# Substitutions in a nanobody against a Sulfolobaceae DUF424 protein

A phenylalanine on a β-strand, with tyrosines and aliphatic side chains around it, marked the site this nanobody covered on its target, a DUF424 domain-containing protein from Sulfolobaceae. All structures and binding outcomes here were computed predictions, and none was measured.

Target sequence: MKVSLNIIRREGYVFVNICEPELIGKTFKEGEVNLVINKEFYEGQEVSLDYAFSLLDEANVVSIVGNKIIEEAVKRGFLKEEGVISIQGVKFAQIYNM

Starting nanobody: EVQLVESGGGLVKPGGSLRLSCAASGFTFDDYVMAWFRQAPGKEREFVSAIRWDGGSKYADSVKGRFTISRDNAKNSLYLQMNSLRAEDTAVYYCAAIRQDLNGEPTEYWGQGTLVTVSS

Computed backbone of the complex, before any changes:
Amino acid sequence: MKVSLNIIRREGYVFVNICEPELIGKTFKEGEVNLVINKEFYEGQEVSLDYAFSLLDEANVVSIVGNKIIEEAVKRGFLKEEGVISIQGVKFAQIYNM
Amino acid sequence: EVQLVESGGGLVKPGGSLRLSCAASGFTFDDYVMAWFRQAPGKEREFVSAIRWDGGSKYADSVKGRFTISRDNAKNSLYLQMNSLRAEDTAVYYCAAIRQDLNGEPTEYWGQGTLVTVSS
């Protein structure tokens, strides 16, 4: 599958945002929580899932949005289910490698 | 107003010790990874150590075993105990607060730095 990969470099550290492309620009609300899939931060190069996963240990912070991506990341042991949140059925998780 | 204020820098002989502190205000301290970076003259800023809100910590290889990061969430304070100091540790040390929100936006705050000089 193809995913959107955006790399945000700051001085001394790197953020990687990974998203299912069809979610970009959408907002999901549950109670007071708003998950906004902001195009500015989430839209990037479309890449293979395997390539995106090769970056999970290289970035300082990774944000991941999408049920298919997160289910596969949990299967492969990159994420624990306890660290995954769901807003209107859309899964979100983060990895902090700092 | 967000503030990160470093203190504890100074001049120390090789093999000596210093303890750096960073007092934070103006944001929810417990939501941030806190980190130390350093910048030696003529070099790029480099990672030293980070500590997550739950106490998990990471160190650059060059300082592992000599430096200890800690945080006190009740006092909104970050610390770096530096032992067995070497000349190559000479740098301005910066406190940083780092997180990424649900919208994918990174948030970072930086202090102004404290100078550590290791010299005979």
């Amino acid at each position: 599958m193809k995913v959107s990969l955006n790399i945000i470099r700051r001085e001394g550290y790197v953020f990687v945002n990974i998203c299912e492309p069809e979610l970009i620009g959408k907002t999901f609300k549950e109670g007071e929580v708003n998950l906004v899939i902001n195009k500015e931060f989430y839209e990037g190069q479309e890449v293979s899932l395997d390539y995106a996963f090769s970056l999970l240990d290289e970035a300082n912070v990774v944000s991941i949005v999408g049920n298919k991506i997160i289910e596969e990341a949990v299967k492969r042991g990159f994420l624990k289910e306890e660290g995954v949140i769901s807003i209107q059925g859309v899964k979100f998780a983060q990895i902090y490698n700092m | 107003e967000v503030q990160l204020v470093e203190s504890g820098g100074g001049l120390v002989k090789p093999g000596g010790s210093l303890r750096l502190s960073c007092a934070a205000s103006g944001f929810t301290f417990d939501d941030y990874v806190m980190a130390w970076f350093r910048q030696a003259p003529g070099k790029e800023r480099e990672f030293v150590s980070a500590i997550r809100w739950d106490g998990g910590s990471k160190y650059a290889d060059s300082v592992k075993g000599r430096f200890t990061i800690s945080r006190d969430n009740a006092k909104n304070s970050l610390y770096l105990q530096m032992n067995s100091l070497r000349a190559e540790d000479t740098a301005v040390y910066y406190c940083a607060a780092i997180r990424q929100d649900l919208n994918g936006e990174p948030t970072e705050y930086w202090g102004q730095g404290t100078l550590v000089t290791v010299s005979s």

That phenylalanine was target F15, and the binder's CDR3 lay across it with I98, Q100 and P106. CDR1 and CDR2 met target Y96 and M98, while framework residues touched target E11, G12 and Y13. Numbering is sequential along each chain and follows no antibody scheme. Every substitution was made in the binder, and each mutant was compared with the parent sequence, meaning the best design up to that point.

## E105D

E105D in CDR3 scored below the parent sequence. Glutamate had rested against target F41, and aspartate did too. The charge was the same and the side chain only a methylene shorter, so the contacts did not explain the drop.

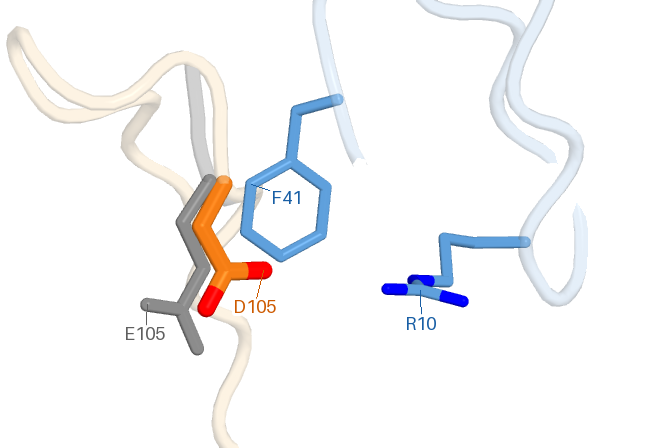
E105D, with the old side chain in gray, the new one in orange, and target R10 and F41 in blue. Only one of the repeated predictions is pictured each time, with dashes for its possible hydrogen bonds; the discussion ignores those that don't recur across predictions.

## Q100R

The Q100R mutant scored far below the parent sequence. This CDR3 glutamine had packed against target F15 and V61 and hydrogen bonded to N17 and S63, while its backbone bonded to Q94 and Y96. With arginine, the complex could not be modelled reliably. A long, charged side chain probably did not suit this partly hydrophobic spot.

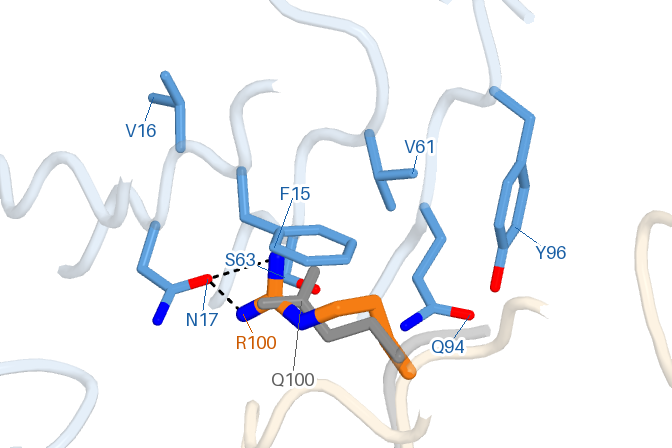
Q100R among target F15, N17, V61 and S63.

## V33Y

V33Y in CDR1 also scored far below the parent sequence. Valine had sat against target Y96 and M98, whereas the tyrosine mutant had no dependable placement on the target. The ring may have been too bulky for the space.

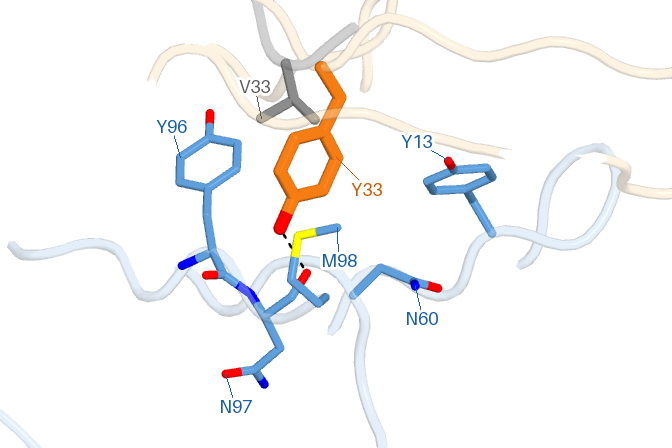
V33Y beside target N60, Y96, N97 and M98.

## V33N

With V33N, the design scored far below the parent sequence, and its binding mode was uncertain. Asparagine is close to valine in size, so its polar amide was the likelier problem against the nonpolar surfaces of target Y96 and M98.

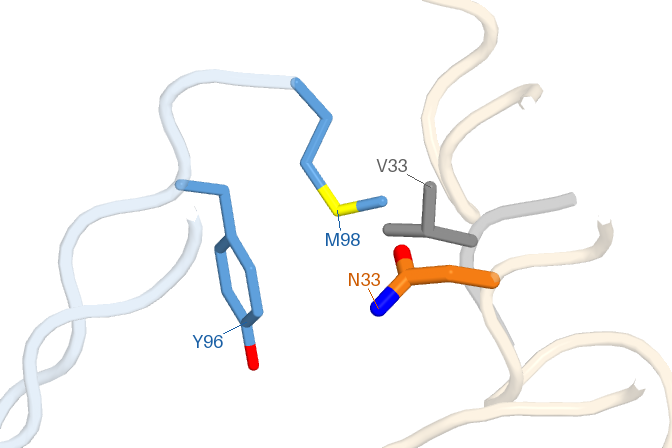
V33N next to target Y96 and M98.

## G104W

G104W scored far below the parent sequence. The backbone of this CDR3 glycine had hydrogen bonded to target N17, and tryptophan left no trustworthy model of the complex. A loop passing that close to the target may have had no room for an indole ring.

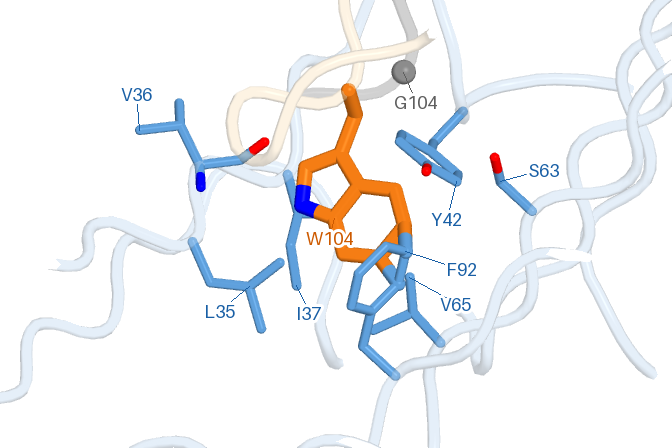
G104W with target L35, V36, Y42 and F92.

## L102I

L102I in CDR3 scored above the parent sequence and was carried forward. Isoleucine kept leucine's packing against target F92 and its backbone hydrogen bond to Y42, and it also reached target L35. Branching nearer the backbone probably fitted this hydrophobic patch more closely. In the framework, binder R45 gained a backbone hydrogen bond to target E11.

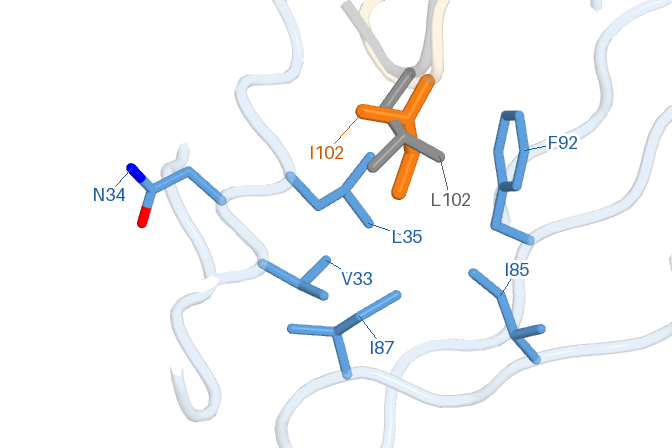
L102I among target L35, I85, I87 and F92.

## Q100L

The Q100L mutant scored far above the parent sequence, which then became Q100L + L102I. Leucine gave up the side-chain hydrogen bonds to target N17 and S63 but kept the backbone bonds to Q94 and Y96. Its packing spread from target F15 and V61 to include V62 and S63, and binder E108 gained packing against target Y13 and F15.

A buried amide must shed its water, and its new hydrogen bonds do not always repay that cost. Here, filling the space with a nonpolar side chain appeared to be worth more.

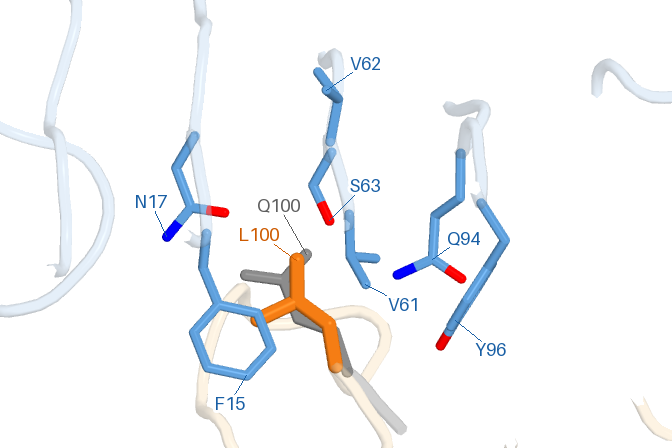
Q100L among target F15, N17, V61, V62 and S63.

## I98L

I98L in CDR3 scored below the parent sequence. Isoleucine had touched target Y13, F15 and M98, and leucine no longer reached F15. Binder L100 also lost its backbone bond to target Y96, and binder E108 lost packing against target R10 and Y13. Moving a methyl group apparently shifted how the surrounding loop sat.

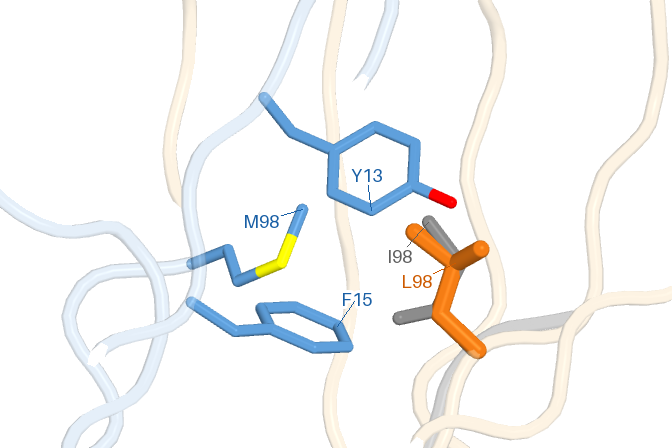
I98L with target Y13, F15 and M98.

## V33Y on the Q100L + L102I background

Repeated on the newer parent sequence, V33Y again scored far below it. This time tyrosine could be placed: it kept valine's contacts with target Y96 and M98, added V61, and hydrogen bonded to the backbones of N60 and N97. However, binder F37 lost contact with target Y13, and binder R45 lost its backbone bond to target E11. Making room for the ring may have displaced the framework side of the interface.

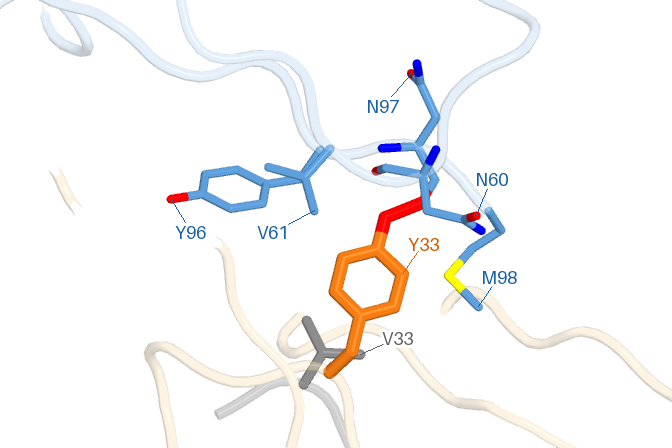
V33Y with target N60, V61, Y96, N97 and M98.

## R52I

In CDR2, R52I scored far below the parent sequence. Arginine had hydrogen bonded to the backbone of target Y96, while isoleucine only packed against M98. Binder I98 lost its own contact with that methionine, and the backbone bond from binder R45 to target E11 disappeared. The position seemed to need a long hydrogen bond donor.

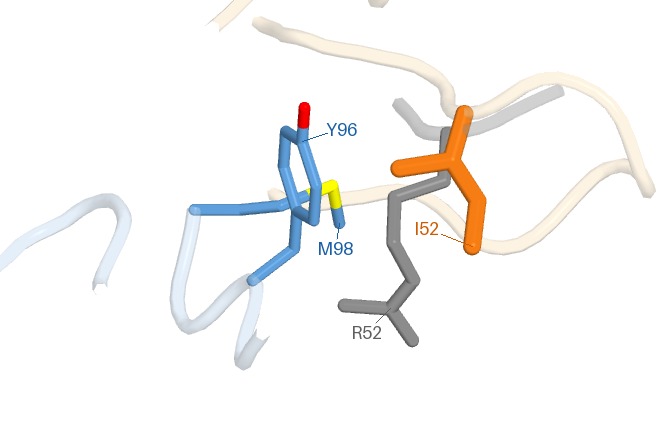
R52I beside target Y96 and M98.

## L100N

The L100N mutant scored far below the parent sequence. Asparagine restored the hydrogen bonds that glutamine had made to target N17 and S63, but lost leucine's packing against V62 and S63. Binder E108 also came off target F15. This supported the inference that nonpolar fit mattered more at position 100 than side-chain hydrogen bonds.

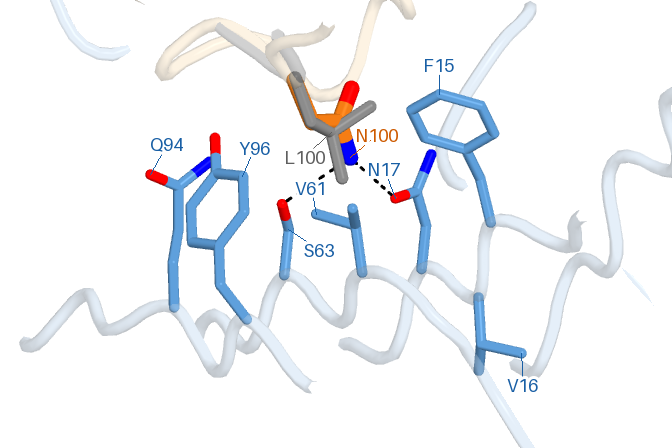
L100N among target F15, N17, V61 and S63.

## E105L

E105L scored far below the parent sequence. Where glutamate had touched only target F41, leucine also reached I8 and F15. Elsewhere, binder L100 gained packing against target Y96, binder N103 bonded to the backbone of target N34, and binder R45 traded its backbone bond to target E11 for a salt bridge. Binder V33 lost target M98. With so much gained, the contacts offered no clear reason for the large drop.

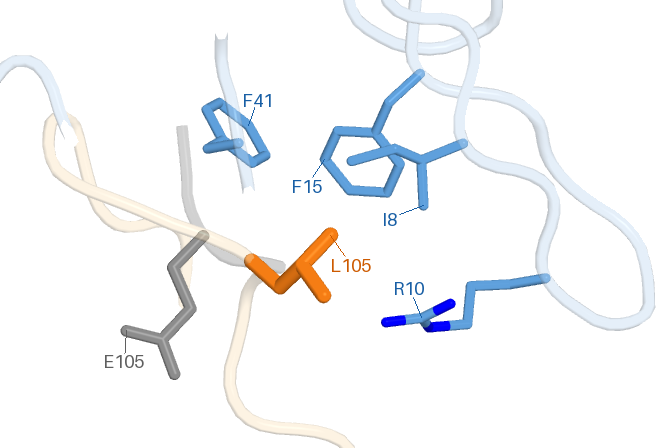
E105L near target I8, R10, F15 and F41.

## R99S

With R99S in CDR3, the design scored below the parent sequence. Arginine and serine alike only grazed target F15 and Y96, so direct contacts did not account for the result. Arginine may have helped shape the loop.

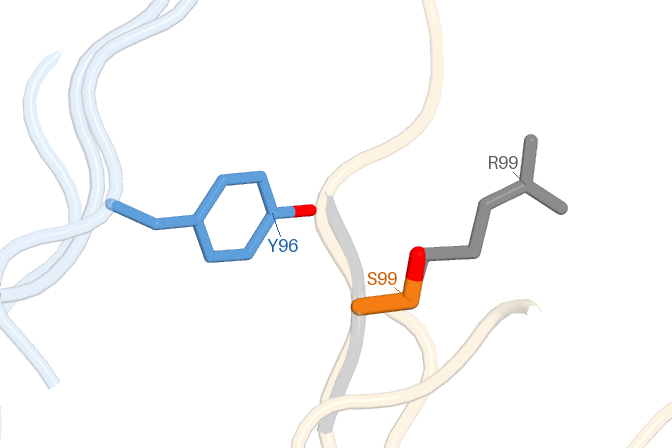
R99S near target Y96.

## G104P

G104P scored far below the parent sequence and gave no reliable arrangement of the two proteins. Proline restricts backbone angles and lacks an amide hydrogen, and either property could have disrupted glycine's backbone bond to target N17.

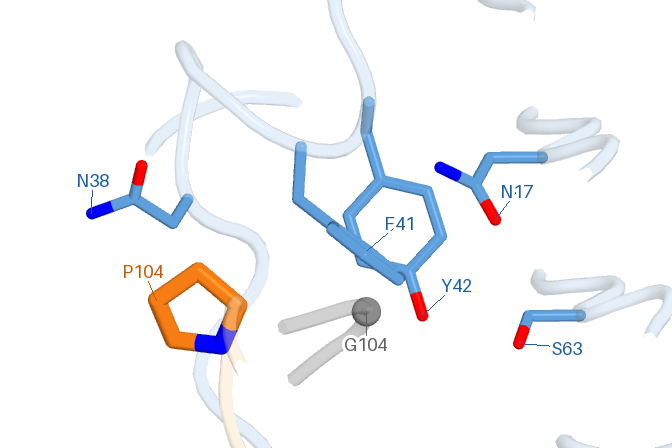
G104P with target N17, F41, Y42 and S63.

## E108F

E108F in CDR3 scored above the parent sequence and was kept. Glutamate had packed against target R10, Y13 and F15, with a salt bridge to R10 and a hydrogen bond to Y13. Phenylalanine gave up those polar interactions, kept the packing and extended it to target E11. An aromatic ring can lie against other rings and along an arginine side chain, which probably suited this patch.

Changes nearby may have contributed. Binder R45 exchanged its earlier contacts with target E11 for a salt bridge, binder K58 bonded to the backbone of target M98, and binder P106 reached target R10.

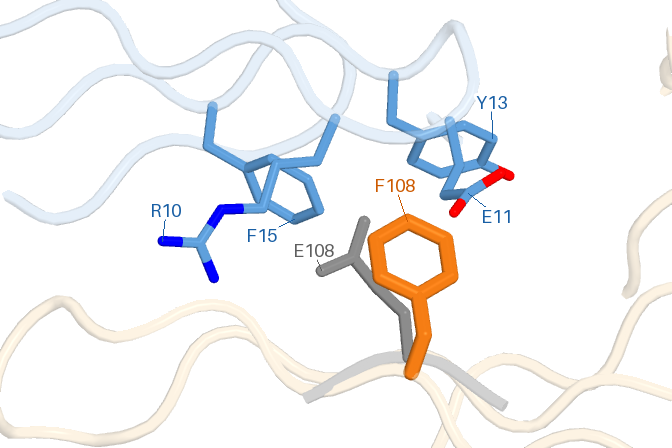
E108F against target R10, E11, Y13 and F15.

## G104D

The G104D mutant scored far below the parent sequence and could not be positioned with confidence. Bulky, rigid and acidic replacements had now fared alike, suggesting that the backbone's approach to target N17 depended on glycine's small size or flexibility.

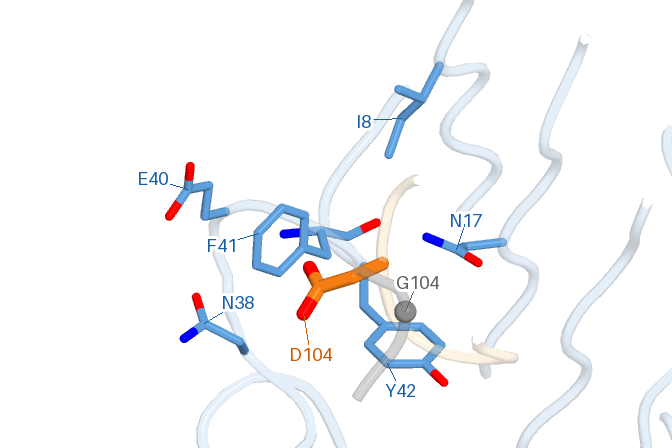
G104D laid onto the earlier design's pose, with target N17, E40, F41 and Y42.

## P106T

P106T in CDR3 scored far below the parent sequence. Proline had nestled against target I8, R10 and F15, and threonine left the complex without a dependable model. The proline ring probably supplied both a nonpolar surface and a fixed bend in the loop.

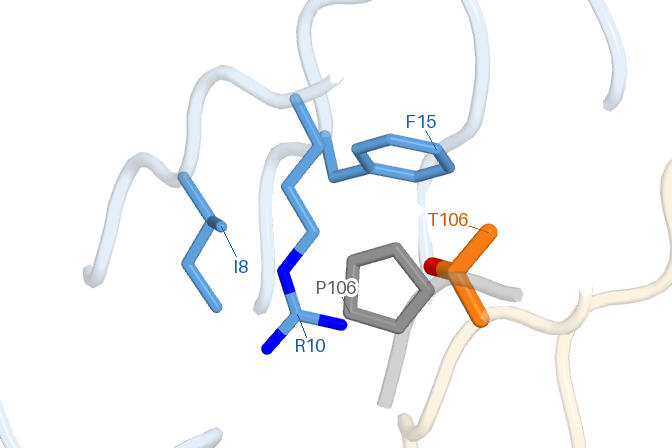
P106T beside target I8, R10 and F15.

## Q100L + L102I + E108F

The best design overall carried Q100L + L102I + E108F. It scored far above the starting nanobody, and its interface was predicted with confidence.

Final sequence: EVQLVESGGGLVKPGGSLRLSCAASGFTFDDYVMAWFRQAPGKEREFVSAIRWDGGSKYADSVKGRFTISRDNAKNSLYLQMNSLRAEDTAVYYCAAIRLDINGEPTFYWGQGTLVTVSS

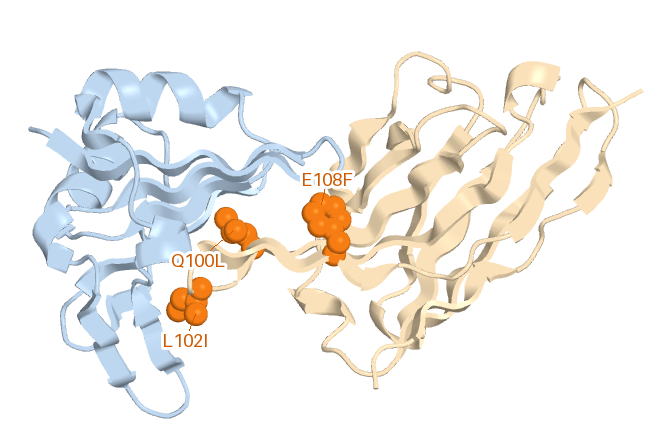
The final complex, with the target in pale blue, the binder in pale orange and the side chains of Q100L + L102I + E108F as orange spheres.

## What the predictions favored

The predictions favored a CDR3 that laid well-fitted nonpolar side chains over the target's strands. Binder I98, L100, P106 and F108 surrounded target F15, while binder I102 met target L35 and F92. Shape mattered even between isomers, with isoleucine preferred to leucine at both 98 and 102. The polar anchors largely involved backbone atoms: binder L100, I102 and G104 bonded through their own main chain, and binder R52, K58 and N103 bonded to the target's.

On the binder, the predictions argued against polar or charged residues at 100, a bulky or polar replacement for V33, and giving up G104 or P106. They also favored keeping R52, R99 and E105 over the alternatives tried. Added hydrophobic contact was no general remedy, since binder Y33 and L105 each touched more of the target and still scored far below the parent sequence.